Q: What surface of the target does the binder cover, and what are the starting sequences?

A: It covers a mostly helical face of an IrrE N-terminal-like domain-containing protein from Bacillales, where hydrophobic side chains lie among polar and charged ones. All structures and binding changes here are computed, with no measurement to confirm them.

Q: I have this for the target: MKTKKKIEQKANELLKMFNIDEVPIPLDKIAEGLKISIQEEKLEGDLSGVLIRDSDKTVIGVNSKHLPNRQRFTIAHEIGHFILHEGNPIHIDRTFRVNFRDKNSSLANSIEEIEANAFAAALLMPEKKLKQFYNKKLKEGIDFEHSDELDSIAETFQVSKQALMIRLFKLGLIDDLGI

And this for the starting minibinder: NIEEFKKELKKLLKKVAKKNGEGLYVTFSDMVKVDRLAKKYGQDIFFTPAPDEDSPEVVVESSDPELLLVLIQ

Co-folded model of the target and the binder:
């Protein structure tokens, strides 16, 4: 398994490569730079996205039935596969990595999905930018336990509140909110 | 000791987790408890956003799927 540090570094290198210093992270600019076509498709309910690599082009399909922030996370996740996991010309991602009805899940697939999720979080919520916004709100005297300011930050980065809270927790910016 | 970790993880997840189709869910507060347990044993447990953006819950994941299979029983 790739280390957290390596995955963070790869996400930051991608942002630097395309001179991205704004939030929300412009996934369309990144995809253009990587020569990836993003397409919204009606997928079956348990499918979140697909990465198709062809000799001529690479396509990310994202489930059009998902809300916009979920779609953004899926796109970032598939970019993670493109950057970290060269191999299969077709990669199909489901909502859940472990199928409790199928005991033959591959360990390699489990690791790759965890790595792609970590990459997506790091790409959409760069540590430096996220700390800047979080610390700014703290200086303004915002009480995150009893306010909508986590929702405000999630809107700024165009991520779900759950994604933001996991990221803040793993970065050590929050510990236990009691929510 | 991985076997001691598995025993304690099963005990904790039986108490705080809920199954929903193909996923194992905990609240954010219980995510902290699961993470602390994993750190105590030098183990890794991962969390991803729930598919439903309105849910206050997160999905529990592991690089070793057998850790989570104990909760199907």
């Amino acid at each position: 398994m790739k280390t957290k540090k390596k995955i963070e570094q790869k996400a930051n290198e991608l942002l630097k490569m395309f001179n991205i210093d704004e939030v929300p992270i412009p996934l369309d600019k990144i995809a253009e730079g990587l020569k990836i076509s993003i397409q919204e498709e009606k997928l079956e309910g348990d499918l979140s996205g697909v990465l198709i690599r062809d000799s001529d082009k690479t396509v990310i399909g994202v489930n059009s039935k998902h809300l916009p922030n979920r779609q953004r996370f899926t796109i970032a996740h598939e970019i993670g596969h493109f950057i970290l996991h060269e191999g299969n010309p077709i990669h199909i991602d489901r909502t859940f990595r472990v199928n409790f009805r199928d005991k033959n899940s591959s360990l390699a697939n489990s690791i790759e999905e965890i790595e792609a999720n970590a990459f997506a979080a790091a790409l959409l919520m760069p540590e430096k930018k996220l700390k800047q916004f979080y610390n700014k709100k703290l200086k303004e005297g915002i009480d995150f336990e009893h306010s909508d300011e986590l929702d405000s930050i999630a809107e700024t980065f165009q991520v779900s509140k759950q994604a933001l809270m996991i990221r803040l927790f793993k970065l050590g910016l929050i510990d236990d909110l009691g929510i | 000791n991985i076997e001691e970790f598995k025993k304690e993880l099963k005990k904790l997840l039986k108490k705080v987790a809920k199954k929903n189709g193909e996923g194992l869910y905990v609240t954010f507060s219980d995510m902290v408890k699961v993470d602390r347990l994993a750190k105590k044993y030098g183990q890794d447990i991962f969390f991803t956003p729930a598919p439903d953006e309105d849910s206050p819950e997160v999905v529990v994941e592991s690089s070793d799927p057998e850790l989570l299979l104990v909760l199907i029983q």

Each trial mutates the best design so far, the current lead. Does F28E retain, exceed or fall short of the starting design's binding?

A: It is predicted to fall far short. The binder's Phe28, in its second helix, rests against the target's Met165. With glutamate, no reliable binding arrangement emerges, plausibly because a charge replaces a hydrophobic contact.

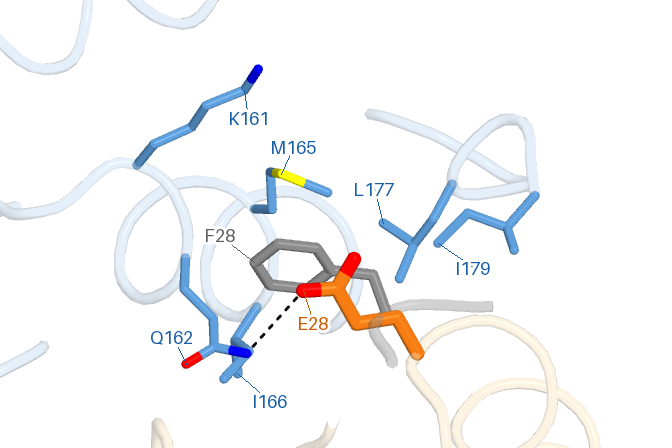
F28E near the target's Gln162, Met165 and Ile166, with the old side chain gray, the new one orange and target residues blue. Only one of the repeated predictions is pictured each time, with dashes for its possible hydrogen bonds; the description keeps to bonds found in a majority of the models.

Q: Were the binder to carry S63I, how would it fare?

A: Likely worse than the current lead. The binder's loop residue Ser63 only grazes the target, while isoleucine presses against the target's Ile111 and Ile114. The binder shifts, gaining contacts with the target's Ala118 and Lys170 but losing others with Met1, Phe73 and Leu67. The extra bulk may displace it.

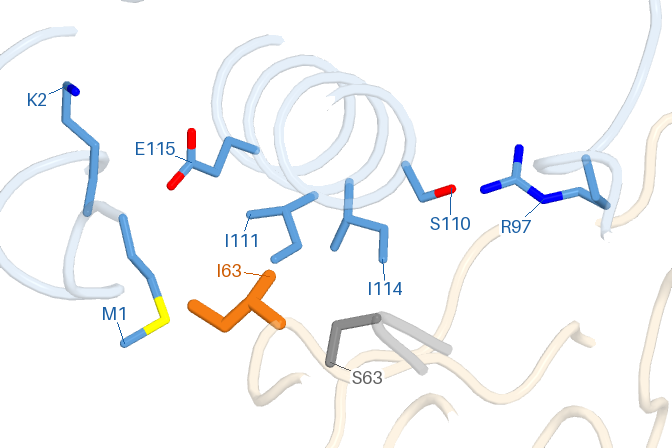
S63I beside the target's Ile111 and Ile114.

Q: Would E61D compromise the binder's hold?

A: Unlikely; the predicted hold stays about the same. Glu61, on the binder's fourth strand, brushes the target's Ile114 and Asn117. Aspartate keeps the negative charge and sits against Ile114, so the shorter reach seems harmless. The current lead keeps Glu61.

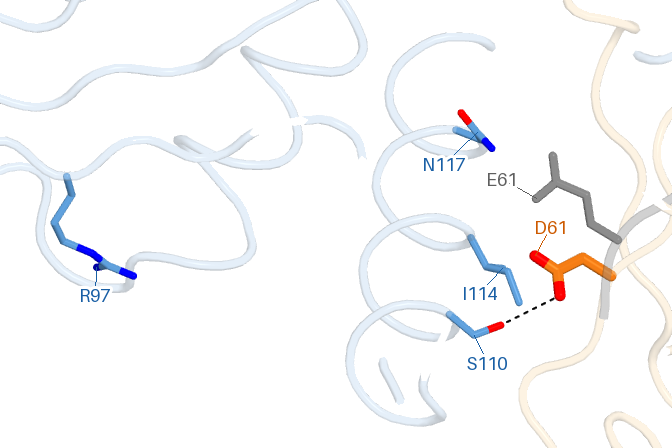
E61D with the target's Arg97, Ile114 and Asn117.

Q: Rank M31F against the current lead: which binds more strongly?

A: The current lead, by a wide predicted margin. Met31, in the binder's second helix, lies against the target's Phe169. Aromatic rings can pair well, yet this variant finds no dependable placement. A rigid ring may not fit where flexible methionine does.

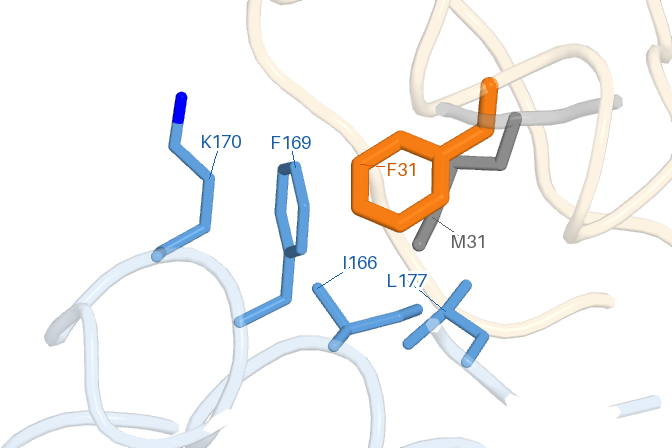
M31F next to the target's Ile166, Phe169 and Lys170.

Q: Does M31Y lose or gain affinity?

A: It loses a great deal of predicted affinity. The binder's Met31 contact with the target's Phe169 again gives way to an uncertain complex. Phenylalanine also fares badly, so the ring's shape is a likelier cause than tyrosine's hydroxyl.

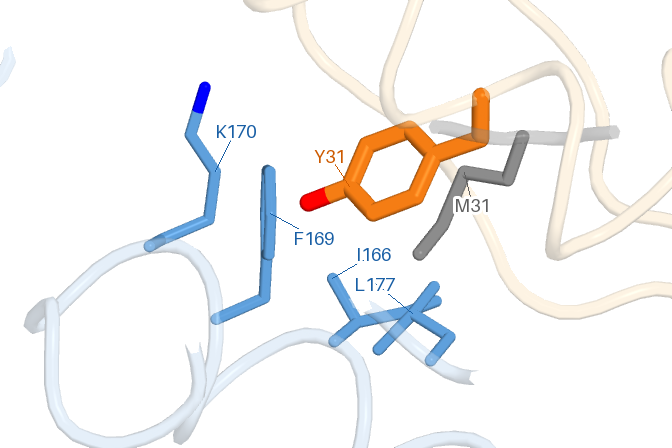
M31Y with the target's Phe169 and neighboring Lys170.

Q: Does P49L retain, exceed or fall short of the current lead's binding?

A: It falls far short in the prediction. Pro49, in the loop after the binder's third strand, nestles among the target's Phe73, Ala163 and Ile166. Leucine is hydrophobic too, but yields no convincing complex. Proline's compact ring and restrained backbone may both matter.

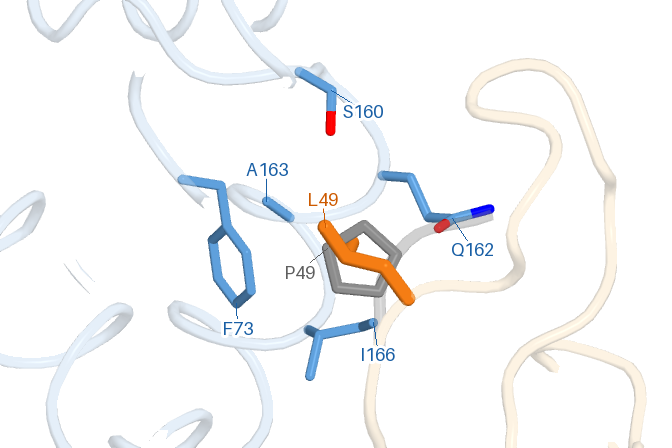
P49L among the target's Phe73, Ala163 and Ile166.

Q: How would a binder carrying D35L fare?

A: Likely much worse than the current lead. Asp35, in the binder's second helix, touches the target's Phe169 and forms a salt bridge with its Lys170. Leucine cannot pair with that charge, which may explain why the variant has no well-defined position on the target.

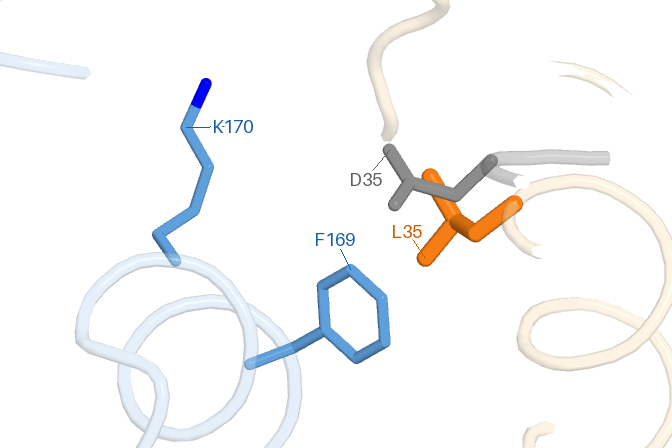
D35L facing the target's Phe169 and Lys170.

Q: Would M31P weaken the hold?

A: Yes, probably severely. Where the binder's Met31 meets the target's Phe169, proline leaves no trustworthy docking. It lacks the backbone hydrogen a helix needs and probably distorts this one. Like the aromatic replacements, it also gives up methionine's long, adaptable chain.

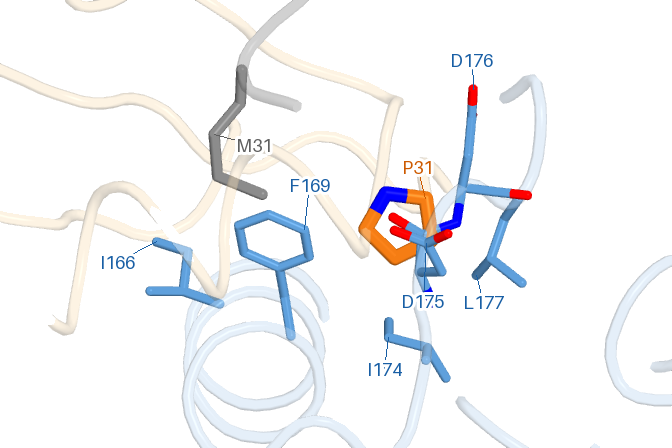
M31P laid onto the earlier design's pose, near the target's Ile166 and Phe169.

Q: Which binds more strongly, V59F or the current lead?

A: The current lead is predicted to. Val59, on the binder's fourth strand, has no lasting target contact, while phenylalanine reaches the target's Arg97. Contacts form elsewhere with the target's Gln162 and Leu107, but others with Phe73, Leu67 and Asp176 disappear. The exchange seems unfavorable.

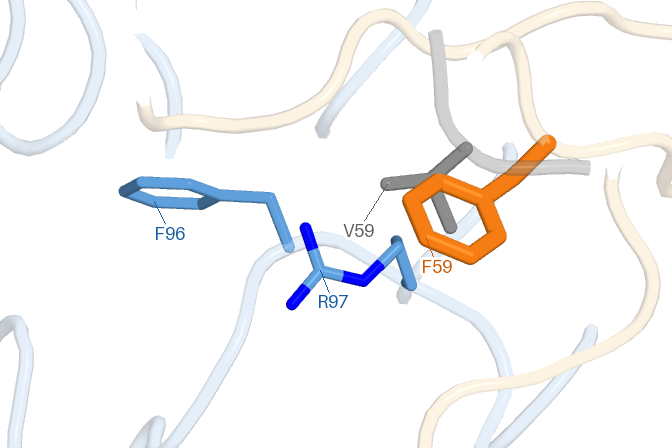
V59F beside the target's Phe96 and Arg97.

Q: Does E53S lose or gain affinity?

A: Neither, as modelled. The binder's loop residue Glu53 lies against the target's Leu67, Asn69, Arg70 and Ser160, and hydrogen-bonds to the Arg70 backbone. Serine merely skims Leu67. The contacts don't explain the tie, though the cost of stripping water from glutamate might offset its interactions. Glu53 stays.

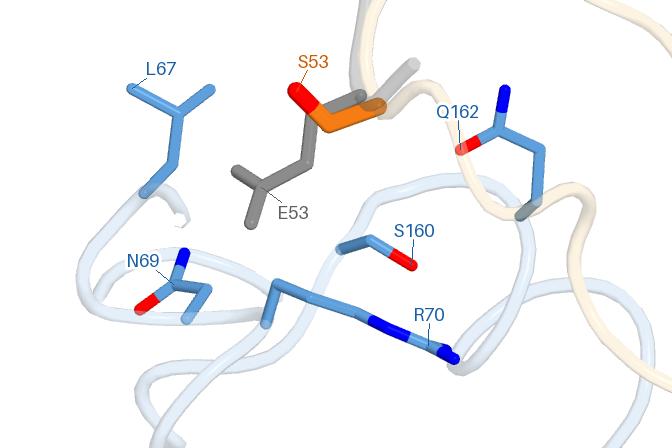
E53S with the target's Leu67, Asn69, Arg70 and Ser160.

Q: Does E61R match, exceed or fall short of the current lead's binding?

A: It is predicted to fall short. The binder's Glu61 lightly touches the target's Ile114 and Asn117, whereas arginine just reaches its Phe96. Since aspartate is tolerated, this spot may prefer a negative charge, perhaps because the target's Arg97 is nearby.

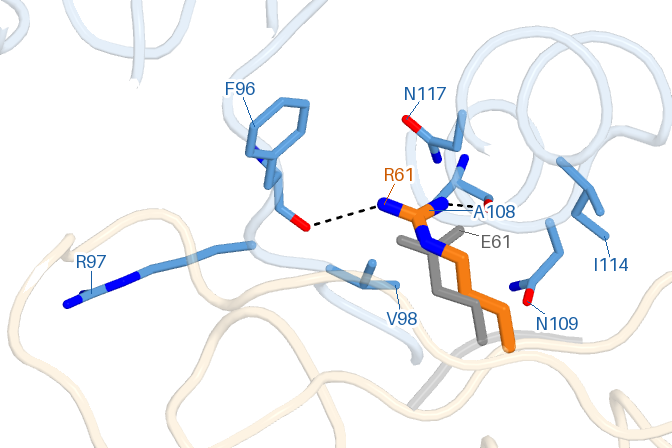
E61R near the target's Phe96, Arg97 and Ile114.

Q: Were the binder to carry F47E, how would it compare?

A: Likely worse than the current lead. Phe47, on the binder's third strand, covers the target's Ile166. Glutamate instead makes a salt bridge with the target's Lys170. The binder's Asp44 also pairs with the target's Lys4, and its Phe28 reaches Ile166, but contacts with the target's Met1 and Phe73 go. The new charge pairs apparently cannot repay the lost hydrophobic packing.

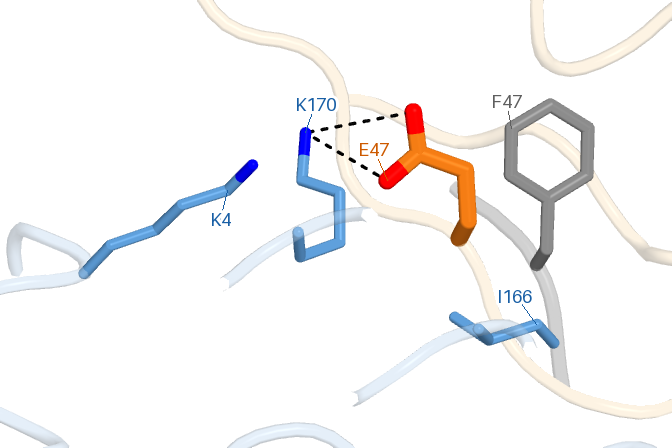
F47E with the target's Lys4, Ile166 and Lys170.

Q: Would A50P compromise the hold?

A: Unlikely; the hold would probably tighten. The binder's Ala50, in the loop directly after Pro49, hardly meets the target's Gln162, while proline settles against it. The ring may also stiffen the loop in a shape suited to binding. A50P is carried forward into the current lead.

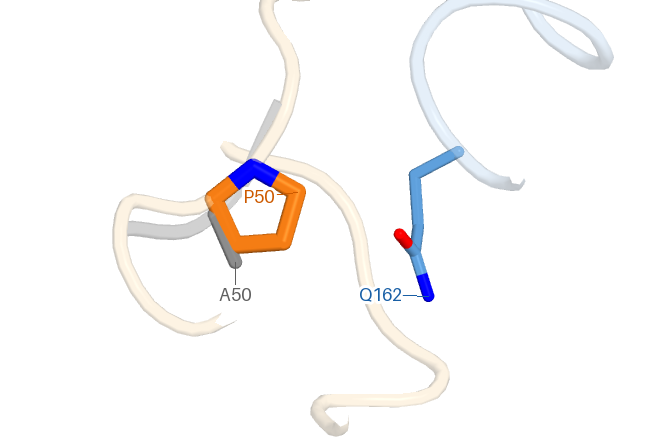
A50P beside the target's Gln162.

Q: Rank S63L against this new lead.

A: The current lead is predicted to bind far more strongly. Leucine turns the binder's glancing Ser63 contacts into firmer ones with the target's Ile114 and Glu115. Bonds to the target's Lys170 appear, but the binder's Phe46 leaves the target's Met1 for Lys4, and its Glu61 loses a salt bridge that the current lead makes with the target's Arg97. As with isoleucine, bulk seems to disturb the wider fit.

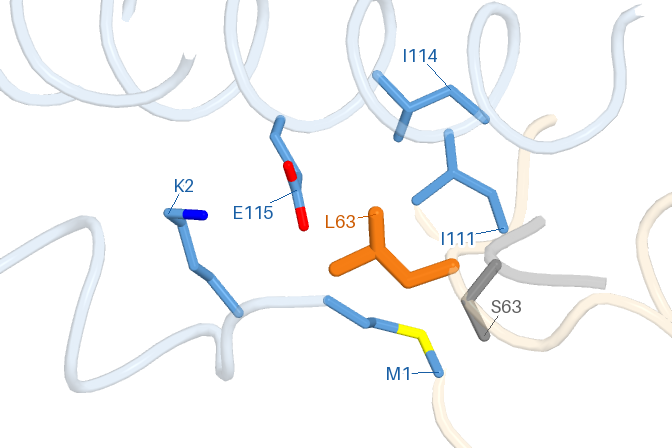
S63L near the target's Ile114 and Glu115, with the old binder laid onto the new pose.

Q: Does I45R gain or lose affinity?

A: It loses heavily in the prediction. The binder's loop residue Ile45 only brushes the target's Lys170, yet with arginine no credible complex forms. So slight a contact explains little; repulsion from the lysine or disturbed packing within the binder are possibilities.

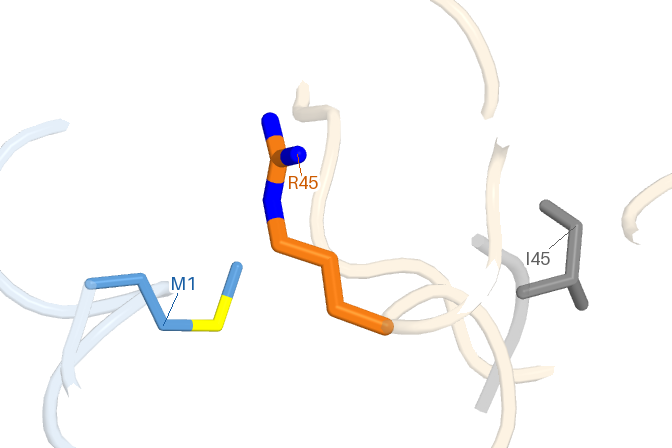
I45R laid onto the earlier design's pose, with the target's Met1.

Q: Does P49T retain, exceed or fall short of the current lead's binding?

A: It is expected to fall far short. The binder's Pro49 now contacts the target's Phe73 and Ala163; threonine keeps Ala163 but trades Phe73 for Gln162. The binder's Phe47 comes off the target's Ile166, and its Pro50 off Gln162. Its Asp44 gains salt bridges, while its Lys39 approaches the target's like-charged Lys170. Together with leucine's result, this suggests a need for proline's particular shape.

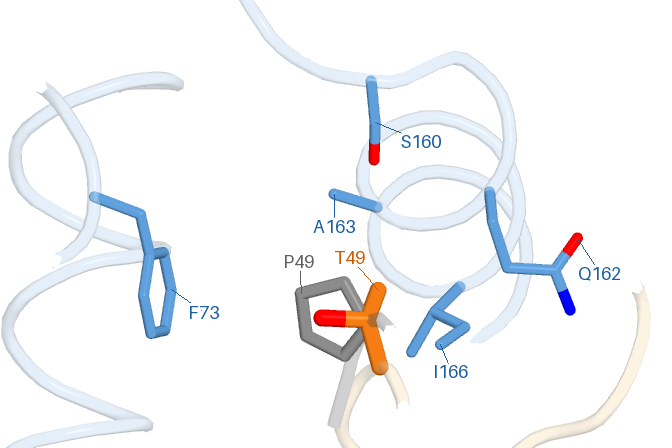
P49T among the target's Phe73, Gln162 and Ala163.

Q: How would the binder fare with S55T?

A: Likely better than the current lead. Both serine and threonine at this binder loop position make a backbone hydrogen bond to the target's Gln162. With threonine, the binder's Asp52 regains its own backbone bond to Gln162, and its Glu22 moves away from the target's like-charged Asp46, also leaving Phe96. The branched side chain may steady the loop. S55T joins A50P in the current lead.

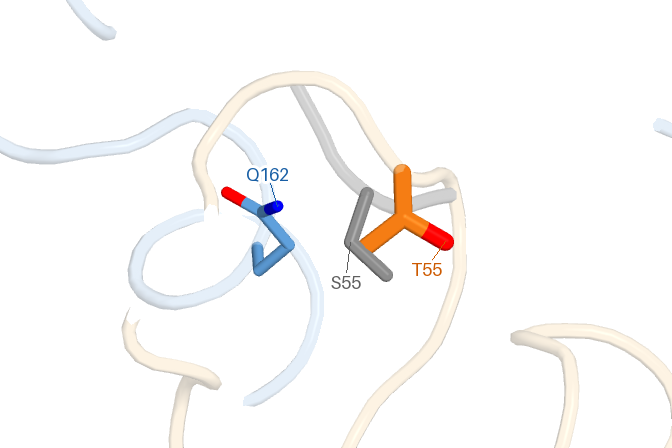
S55T next to the target's Gln162.

Q: With both in place, would S63L compromise the hold?

A: Yes, probably by a lot. Leucine again replaces the light touch of the binder's Ser63 with packing against the target's Ile114 and Glu115, and bonds to Lys170 form. But the binder's Pro50 and Asp52 both lose the target's Gln162, suggesting that bulk here unseats a distant loop.

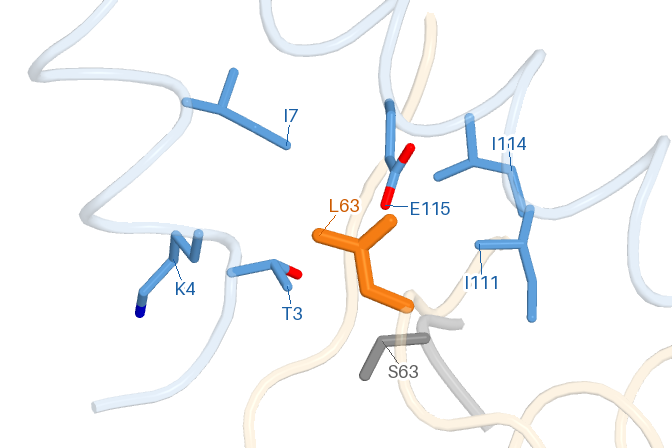
S63L near the target's Ile111, Ile114 and Glu115, with the old binder laid onto the new pose.

Q: Which design is best overall?

A: The one carrying A50P and S55T. It is predicted to bind far better than the start, with a confidently modelled interface.

Its sequence is: NIEEFKKELKKLLKKVAKKNGEGLYVTFSDMVKVDRLAKKYGQDIFFTPPPDEDTPEVVVESSDPELLLVLIQ

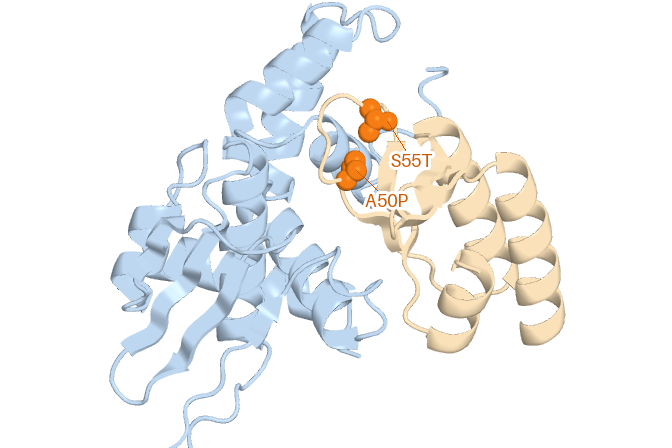
The final complex, with the target pale blue, the binder pale orange and side chains that differ from the start as orange spheres.

Q: What does this target want from a binder?

A: The predictions favor hydrophobic cover for the target's Met165, Ile166 and Phe169, supplied by the binder's aromatic Phe28 and Phe47 and flexible Met31, with acidic Asp35 pairing with the target's Lys170. They also favor a restrained binder loop: Pro49 against the target's Phe73 and Ala163, Pro50 against its Gln162, and Thr55 and Asp52 making backbone hydrogen bonds to that glutamine.

On the binder, position 53 tolerates serine, position 61 accepts either acid, and position 63 does best small. The predictions argue against glutamate at 28 or 47, aromatics or proline at 31, leucine at 35, arginine at 45 or 61, replacing Pro49, and added bulk at 59 or 63, where a new local contact comes at the expense of the fit elsewhere.